# Mutating a minibinder against a Micrococcaceae glyoxalase

The target was a glyoxalase from Micrococcaceae.

Target sequence: MPSGEPYESAPAETEFGLGLHHVQLALPLGGEDACREFYVGVLGLTEVQKPLVLAARGGLWVRADNLEIHLGVEEDFRPQKKAHPGILVANIDALSHRLEAHGHALEWDANFPGMRRFYVWDNNGNRLEFLSPQARN

Starting minibinder: GPLTLREEQRQAYKEFKAKLKRALEEYRRKNGSGPEQPEEEALIGARLYQEFEERMRELARRHAAR

Modelled complex:
């Protein structure tokens, strides 16, 4: 197999059985429809009903595949410049073409060996990273 | 001069919070405690947030038309 892999060894399982349940992002007051347009309309996630007791907090939960994102209202919202989720994508070319077709500028990056990846910003300015293992012949 | 969209949105949010507080206090005063209280309070909150979202959409439309 190729030498120079970035990892010294494969990640091991912990005794605790950790898994990612969801990612929390934020949105501004009145930003729910902009989020629906991006996460539901473009990315194709499904908006799911929040527990009723949380409805007065606003925001929305979206889910598909192995991904769940909770978008919470933050009165003094400012998108983070560095902090962002990294999201694995099986068909990164199809996703990139769909995002571009809907007017989203992508920032492709070649600095992660073995991975194809790009950054994109949602309609409220949150940065997202989408990545896929580079196919090898 | 006239309020900015952000200033109107913040004002609308303050009004929503005040309305929610009053509505929950009135519900508790009229109904006391009971097994349905948590669900009924959650429904009040959900309705008032829906009204707040509609107000926010109206504000955005008014500013876009200016």
């Amino acid at each position: 197999m190729p030498s120079g892999e970035p990892y010294e060894s494969a990640p091991a399982e912990t005794e605790f059985g950790l898994g990612l349940h969801h990612v929390q992002l934020a949105l501004p007051l009145g930003g729910e429809d902009a989020c629906r347009e991006f996460y539901v309309g473009v990315l194709g996630l499904t908006e799911v009903q929040k527990p009723l007791v949380l409805a007065a907090r606003g925001g929305l939960w979206v889910r598909a595949d192995n991904l769940e994102i909770h978008l919470g209202v933050e009165e003094d919202f400012r998108p983070q410049k560095k902090a962002h989720p990294g999201i694995l994508v099986a068909n990164i070319d199809a996703l990139s073409h769909r995002l571009e077709a809907h007017g989203h500028a992508l920032e492709w990056d070649a600095n992660f060996p073995g991975m194809r990846r790009f950054y994109v910003w949602d309609n409220n300015g949150n940065r997202l990273e989408f990545l896929s293992p580079q196919a090898r012949n | 001069g006239p309020l900015t969209l952000r200033e109107e949105q913040r004002q609308a949010y303050k009004e929503f919070k005040a309305k929610l507080k009053r509505a929950l206090e009135e519900y508790r005063r009229k109904n006391g405690s009971g097994p349905e209280q948590p669900e009924e309070e959650a429904l009040i909150g959900a309705r008032l947030y829906q009204e707040f979202e509609e107000r926010m959409r109206e504000l955005a439309r008014r500013h876009a038309a200016r």

All structures and outcomes here were computed by prediction, and none was measured in an assay.

## Design 1: Y49H/R57P

In the starting binder, the first parent, Tyr49 hydrogen-bonded to target Glu32 and packed against Glu32, Ala56 and Gly58. Binder Arg57, also on helix 2, formed a salt bridge with target Asp33 near target Arg36. The variant's predicted interaction was far weaker than the parent's, and it was dropped. No reliable complex emerged. Histidine may not reach as far as tyrosine, and proline both removes a charge and disrupts helices.

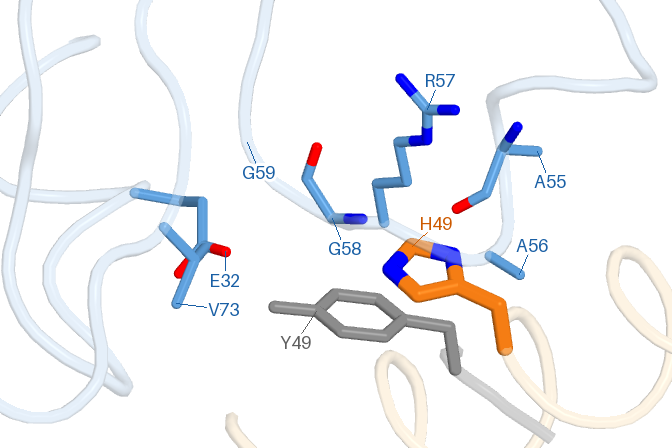
Y49H, with the old side chain in gray, the new one in orange, and target residues including Glu32, Ala56 and Gly58 in blue. Dashes in these pictures mark polar contacts in a single prediction; only those that persist from model to model count as bonds in the text.

## Design 2: R10F/F16S/A42S/R57K

On helix 1, Arg10 paired with target Asp76 and Phe16 grazed target Ala56. On helix 2, Ala42 packed against target Leu52 and Val53, and Arg57 paired with target Asp33. This variant was predicted to perform far worse than the parent and was discarded. Its placement was uncertain. Phenylalanine cannot form a salt bridge and the serines reduce nonpolar surface, so several losses may have added up.

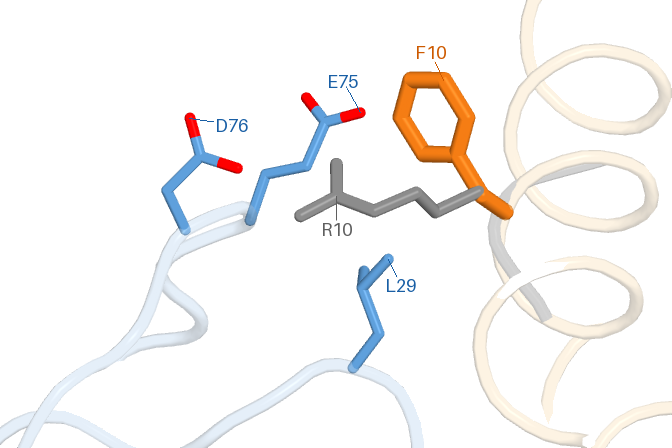
R10F, laid onto the parent's pose, with target Leu29, Glu75 and Asp76.

## Design 3: Y13W/G45A

Tyr13 on helix 1 lay against target Leu29 and Glu75, while Gly45 on helix 2 just reached target Ala56. Carrying both mutations, the binder was predicted to be weaker than the parent, which was retained. The binding mode was unresolved. Both mutations added bulk, and where glycine faces the target even a methyl group might crowd it.

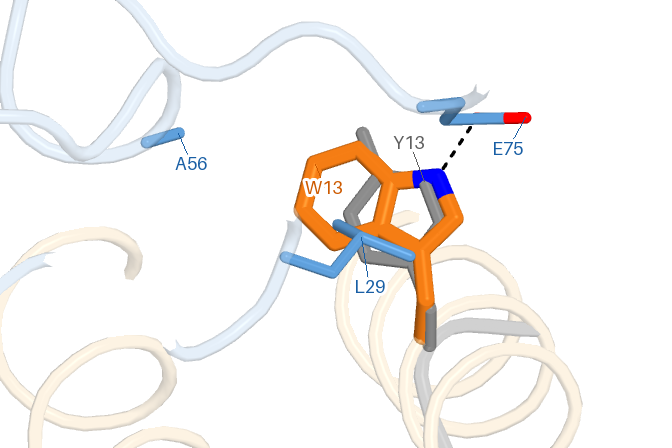
Y13W with target Leu29, Ala56 and Glu75.

## Design 4: L20F/L43K

Leu20 on helix 1 brushed target Ala56, and Leu43 on helix 2 packed against target Leu52. After these mutations, the binder was expected to hold on about as tightly as the parent, and neither was kept. Phe20 packed against target Ala56, whereas Lys43 made only slight contact with Leu52. A gain may have offset a loss, or neither mattered much.

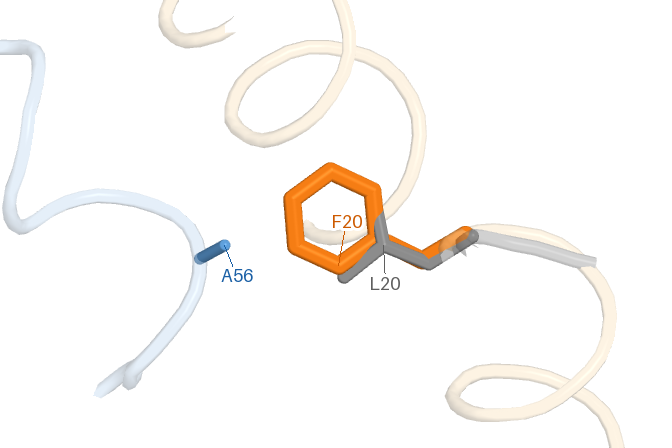
L20F with target Ala56.

## Design 5: R10V/A42N

Binder Arg10 supplied the salt bridge to target Asp76, and Ala42 sat against target Leu52 and Val53. The modeled complex suggested looser binding than the parent's, so the pair was rejected. Val10 only skimmed target Leu29, and binder Met56 lost its packing on target Gly30. Asn42 kept alanine's partners. The missing salt bridge was a likely cost, although a polar amide beside nonpolar residues could also have hurt.

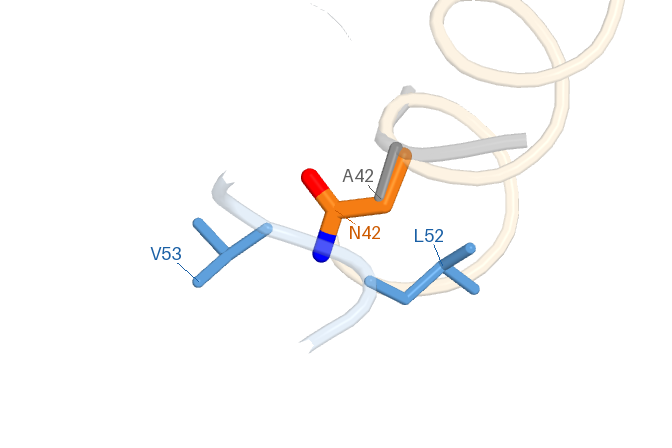
A42N with target Leu52 and Val53.

## Design 6: A42I/Y49F

Binder Ala42 met target Leu52 and Val53, and Tyr49 both packed against and hydrogen-bonded to target Glu32. The predicted interaction lost much of the parent's strength, and the parent stayed. No dependable pose was found. Phenylalanine keeps the ring but lacks the hydrogen-bonding hydroxyl, and branched isoleucine may be too large for alanine's place.

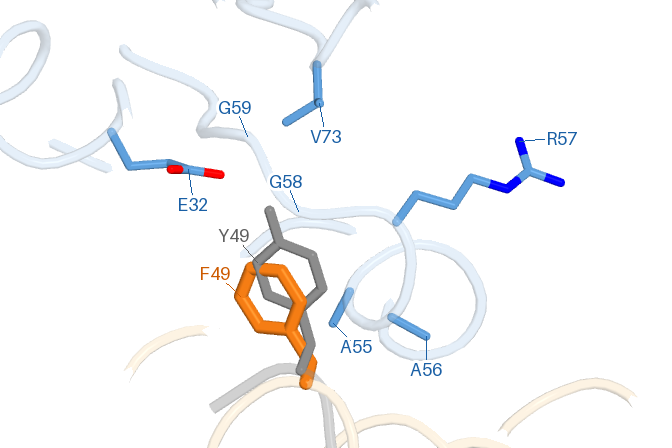
Y49F with target residues including Glu32, Ala56 and Gly58.

## Design 7: L43N/E53R

Binder Leu43 covered target Leu52. Glu53 on helix 2 formed a salt bridge with target Arg36, despite lying near the acidic Glu32 and Asp33. Against the target, the variant fared far worse than the parent in prediction and was set aside. It had no well-defined pose. The charge reversal probably replaced attraction to Arg36 with repulsion, and asparagine offered Leu52 little nonpolar surface.

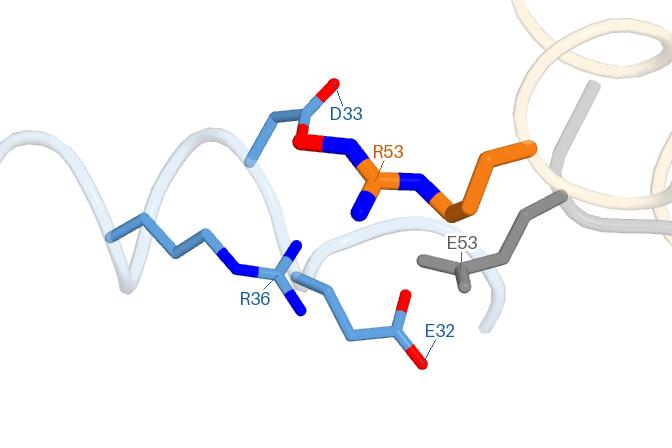
E53R with target Glu32, Asp33 and Arg36.

## Design 8: L20K/L43N/E53R/M56K

Binder Leu20 lightly touched target Ala56, Leu43 met Leu52, and Glu53 paired with Arg36. Met56 on helix 2 rested on the target's Leu29 and Gly30 loop. With these four mutations, the binder was predicted to be far weaker than the parent and was not kept. Its position was again uncertain. It contained the pair from design 7, so the added lysines could not be judged, beyond their failure to rescue it.

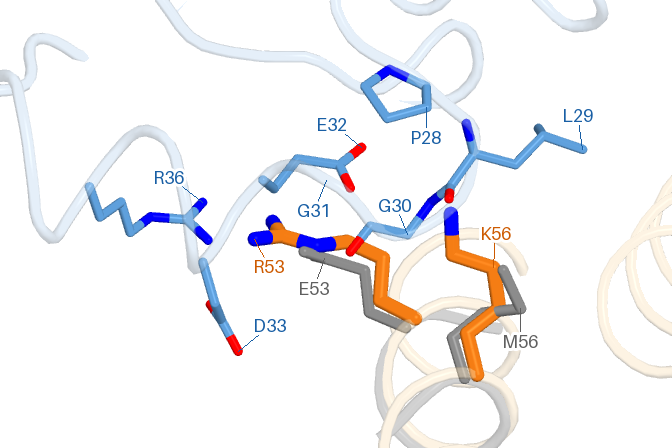
M56K and E53R, laid onto the parent's pose, with target residues including Leu29, Gly30 and Arg36.

## Design 9: Q9R/Y13L/L43F/R57I

Gln9 on helix 1 grazed target Leu29, which Tyr13 packed against along with Glu75. Binder Leu43 contacted target Leu52, and Arg57 paired with target Asp33. The mutated binder was expected to hold on far more loosely than the parent, and was dropped. No trustworthy complex was obtained. Losing the aromatic ring at 13 and the charge at 57 were plausible causes, though neither was isolated.

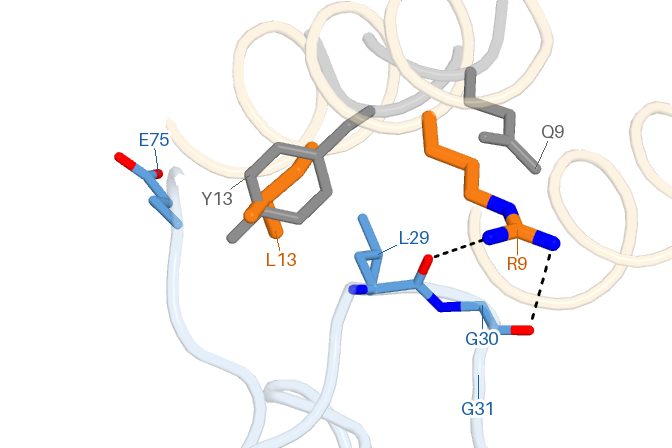
Y13L and Q9R with target Leu29, Gly30, Gly31 and Glu75.

## Design 10: Y49M/E53Y

Binder Tyr49 and Glu53, one helical turn apart, made polar contacts with target Glu32 and Arg36, respectively. Modeling suggested that these mutations greatly loosened binding, leaving the parent in place. The pose was unresolved. Methionine cannot reproduce the hydroxyl's hydrogen bond, and tyrosine at 53 has no negative charge for Arg36, so both contacts were probably lost.

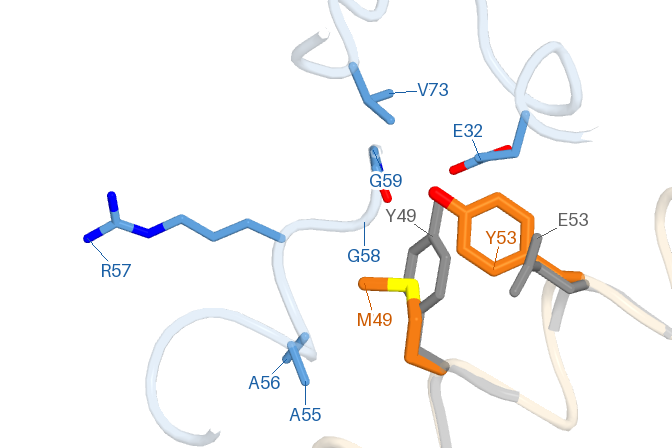
Y49M and E53Y, laid onto the parent's pose, with target residues including Glu32, Ala56 and Gly58.

## Design 11: Y13F/F16N/K17D/M56D

Binder Tyr13 packed against target Leu29 and Glu75, Phe16 brushed target Ala56, and Lys17 brushed Glu75. Binder Met56 lay on target Leu29 and Gly30. The computed interaction was far weaker than the parent's, and the mutations were discarded. No clear binding mode remained. The aspartates added negative charge opposite an already acidic surface, which may have repelled the binder.

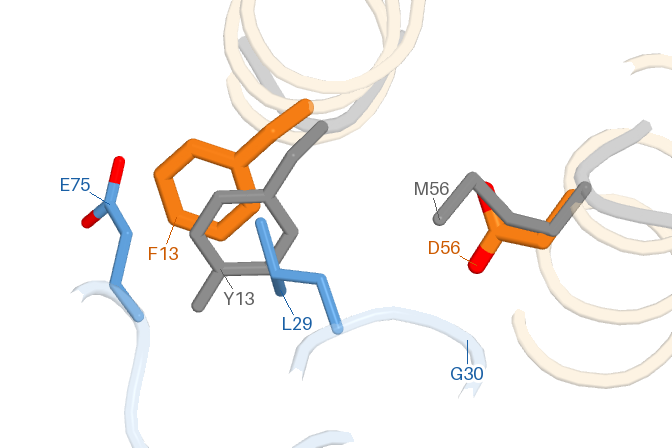
Y13F and M56D, laid onto the parent's pose, with target Leu29, Gly30 and Glu75.

## Design 12: Y13F/A42K/E53N/R57E

Binder Tyr13 packed on target Leu29 and Glu75, and Ala42 on Leu52 and Val53. Binder Glu53 and Arg57 formed salt bridges with target Arg36 and Asp33. The variant's predicted performance fell far below the parent's, and it was rejected. It could not be placed reliably. Both bridges were probably broken, with Glu57 now facing a like charge on Asp33, and lysine may have crowded position 42.

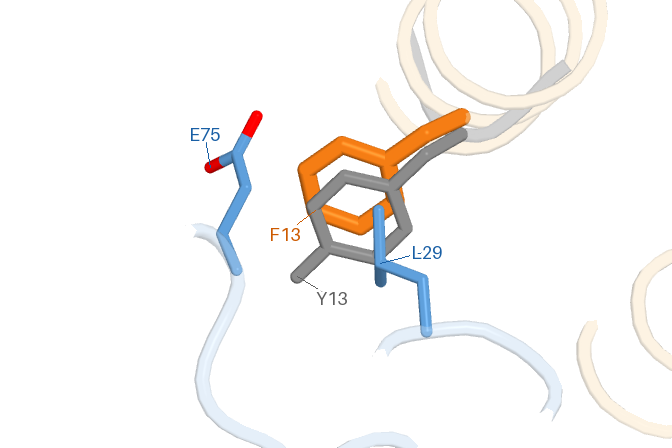
Y13F, laid onto the parent's pose, with target Leu29 and Glu75.

## Design 13: F16Y/L43E/E53K/M56A

Binder Phe16 just reached target Ala56, Leu43 packed on Leu52, Glu53 paired with Arg36, and Met56 covered Leu29 and Gly30. Carrying this set, the binder was predicted to be weaker than the parent, which stood. The geometry was too uncertain to assign contacts. Lysine near target Arg36 and glutamate beside Leu52 were chemically poor matches, and could have masked the other mutations' effects.

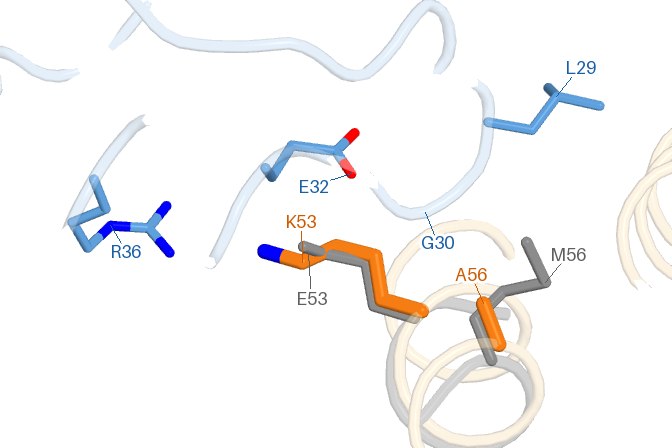
E53K and M56A with target Leu29, Gly30, Glu32 and Arg36.

## Design 14: R10K/F16H/A42N/E53R

Binder Arg10 and Glu53 bridged to target Asp76 and Arg36. Phe16 skimmed target Ala56, and Ala42 packed on Leu52 and Val53. After these mutations, the binder's expected hold was far looser than the parent's, and none was carried forward. No convincing pose emerged. Lysine preserved the charge at 10, but E53R and A42N had both appeared in earlier losses and were the likelier liabilities.

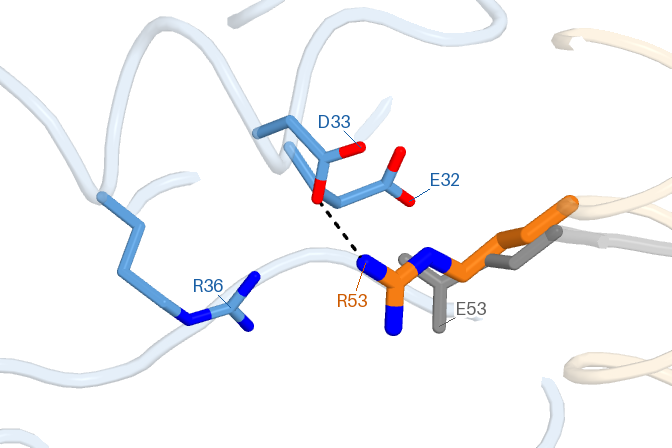
E53R with target Glu32, Asp33 and Arg36.

## Design 15: Y13W/A60N

Binder Tyr13 packed against target Leu29 and Glu75, while Ala60 on helix 2 had no steady target contact. The modeled complex suggested tighter binding than the parent's, and this became the new parent. Trp13 kept the same partners, Asn60 lightly touched target Gly30, and binder Arg57 gained packing on target Asp33. The larger ring may have covered Leu29 better, though either mutation could have helped. Tryptophan's fit here pointed to G45A as the trouble in design 3.

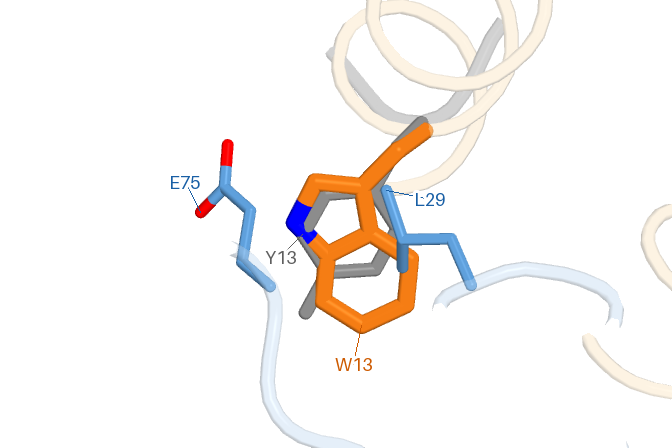
Y13W with target Leu29 and Glu75.

## Design 16: G45P/E53D

Binder Gly45 grazed target Ala56. Glu53 paired with target Arg36 and, in this parent, also packed against Glu32. The predicted interaction lost a great deal of strength against the parent, and the pair was dropped. The complex was poorly defined. Proline probably distorted helix 2, so it remained unclear whether the shorter aspartate could still reach Arg36.

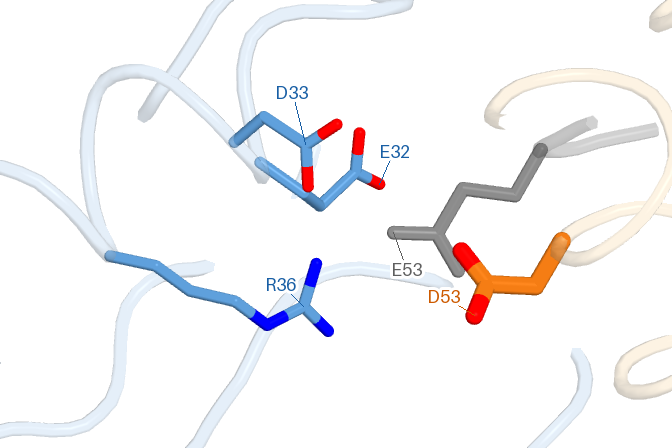
E53D with target Glu32, Asp33 and Arg36.

## Design 17: F16Y/P38E

Binder Phe16 made only marginal contact with target Ala56, and Pro38 on helix 2 had no steady contact. This variant was predicted to perform better than the parent and replaced it. Tyr16 hydrogen-bonded to the backbone of target Ala56, so the added hydroxyl plausibly secured a loose contact. Glu38 still had no steady partner, though an effect through the binder's fold could not be excluded.

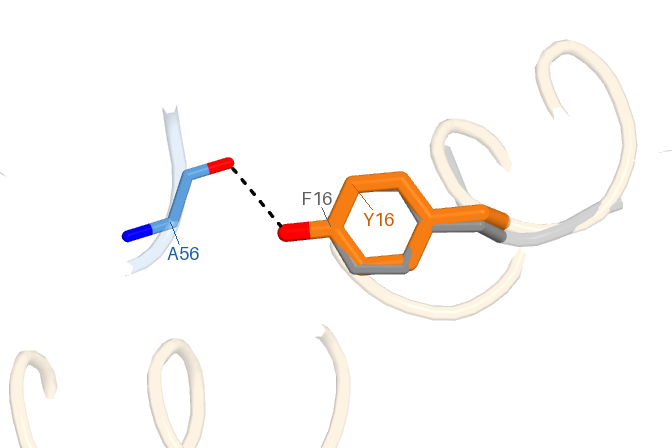
F16Y with target Ala56.

## Design 18: Q9L/K19I/M56A/L59I

Binder Gln9 brushed target Leu29, and Met56 packed on Leu29 and Gly30. Lys19 on helix 1 and Leu59 on helix 2 had no steady target contacts. With these mutations, the binder was predicted to be stronger than the parent, and all four were carried forward. Leu9 packed on Leu29, binder Ala56 only grazed Gly30, and neither isoleucine engaged the target. Leucine may have taken over methionine's nonpolar role, although no mutation was tested alone.

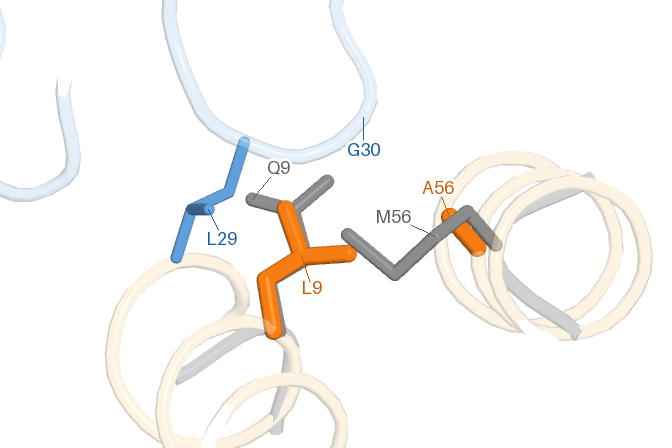
M56A and Q9L with target Leu29 and Gly30.

## Design 19: E53K/R57M

Binder Glu53 paired with target Arg36 and packed on Glu32, while Arg57 both paired with and packed on target Asp33. After these mutations, the binder was expected to hold on far more loosely than the parent, which was kept. Lys53 formed a salt bridge with Asp33 but sat near the like-charged Arg36, and Met57 scarcely reached Asp33. Binder Asn60 also lost the hydrogen bond it had made to the target's Gly30 backbone in the parent. The new bridge apparently could not replace the original complementary charges.

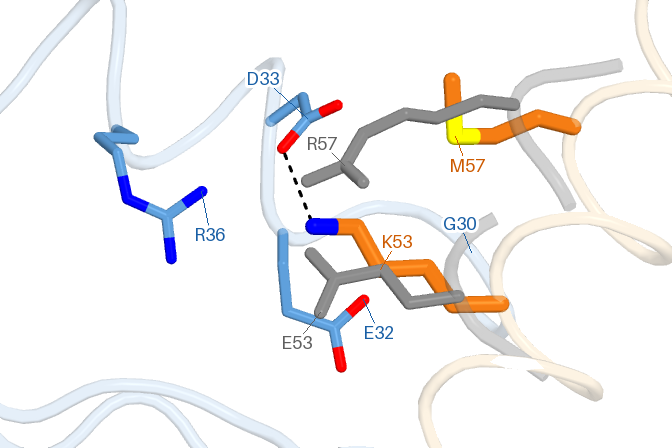
E53K and R57M with target Gly30, Glu32, Asp33 and Arg36.

## What the predictions favor

Design 18 was the best overall, with a confidently modeled interface and far stronger predicted binding than the start. It carried Q9L/Y13W/F16Y/K19I/P38E/M56A/L59I/A60N.

Final minibinder: GPLTLREELRQAWKEYKAILKRALEEYRRKNGSGPEQEEEEALIGARLYQEFEERAREINRRHAAR

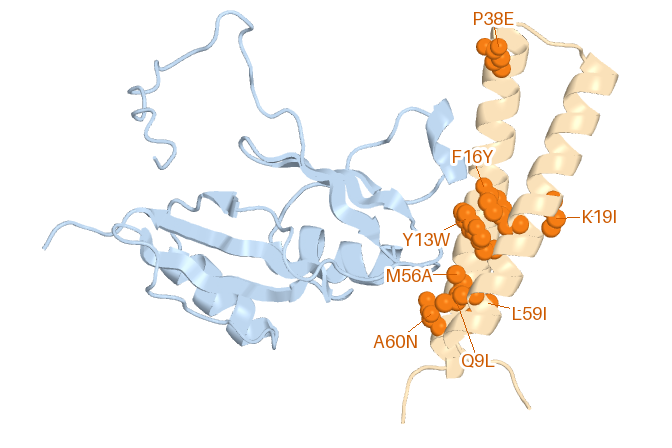
The final complex, with the target in pale blue, the binder in pale orange and side chains differing from the start as orange spheres.

On binder helix 1, the predictions favored nonpolar cover for target Leu29, from leucine at 9 and tryptophan at 13. They also favored arginine at 10, which finally paired with both target Glu75 and Asp76, and tyrosine at 16 to hydrogen-bond with the target's Ala56 backbone.

On helix 2, they favored a small alanine at 42 against target Leu52 and Val53, with Leu43 alongside, although lysine at 43 was tolerated together with L20F. The polar contacts called for tyrosine at 49 for target Glu32, glutamate at 53 for Arg36, arginine at 57 for Asp33 and asparagine at 60 for the Gly30 backbone. Binder position 56 could be small, at least with Leu9 present.

Every variant that replaced binder Arg10, Ala42, Gly45, Tyr49, Glu53 or Arg57 lost predicted strength, though always alongside other mutations. The predictions therefore argued for keeping those residues, and against proline within helix 2, added bulk at 42 or 45, and charge reversal at 53 or 57.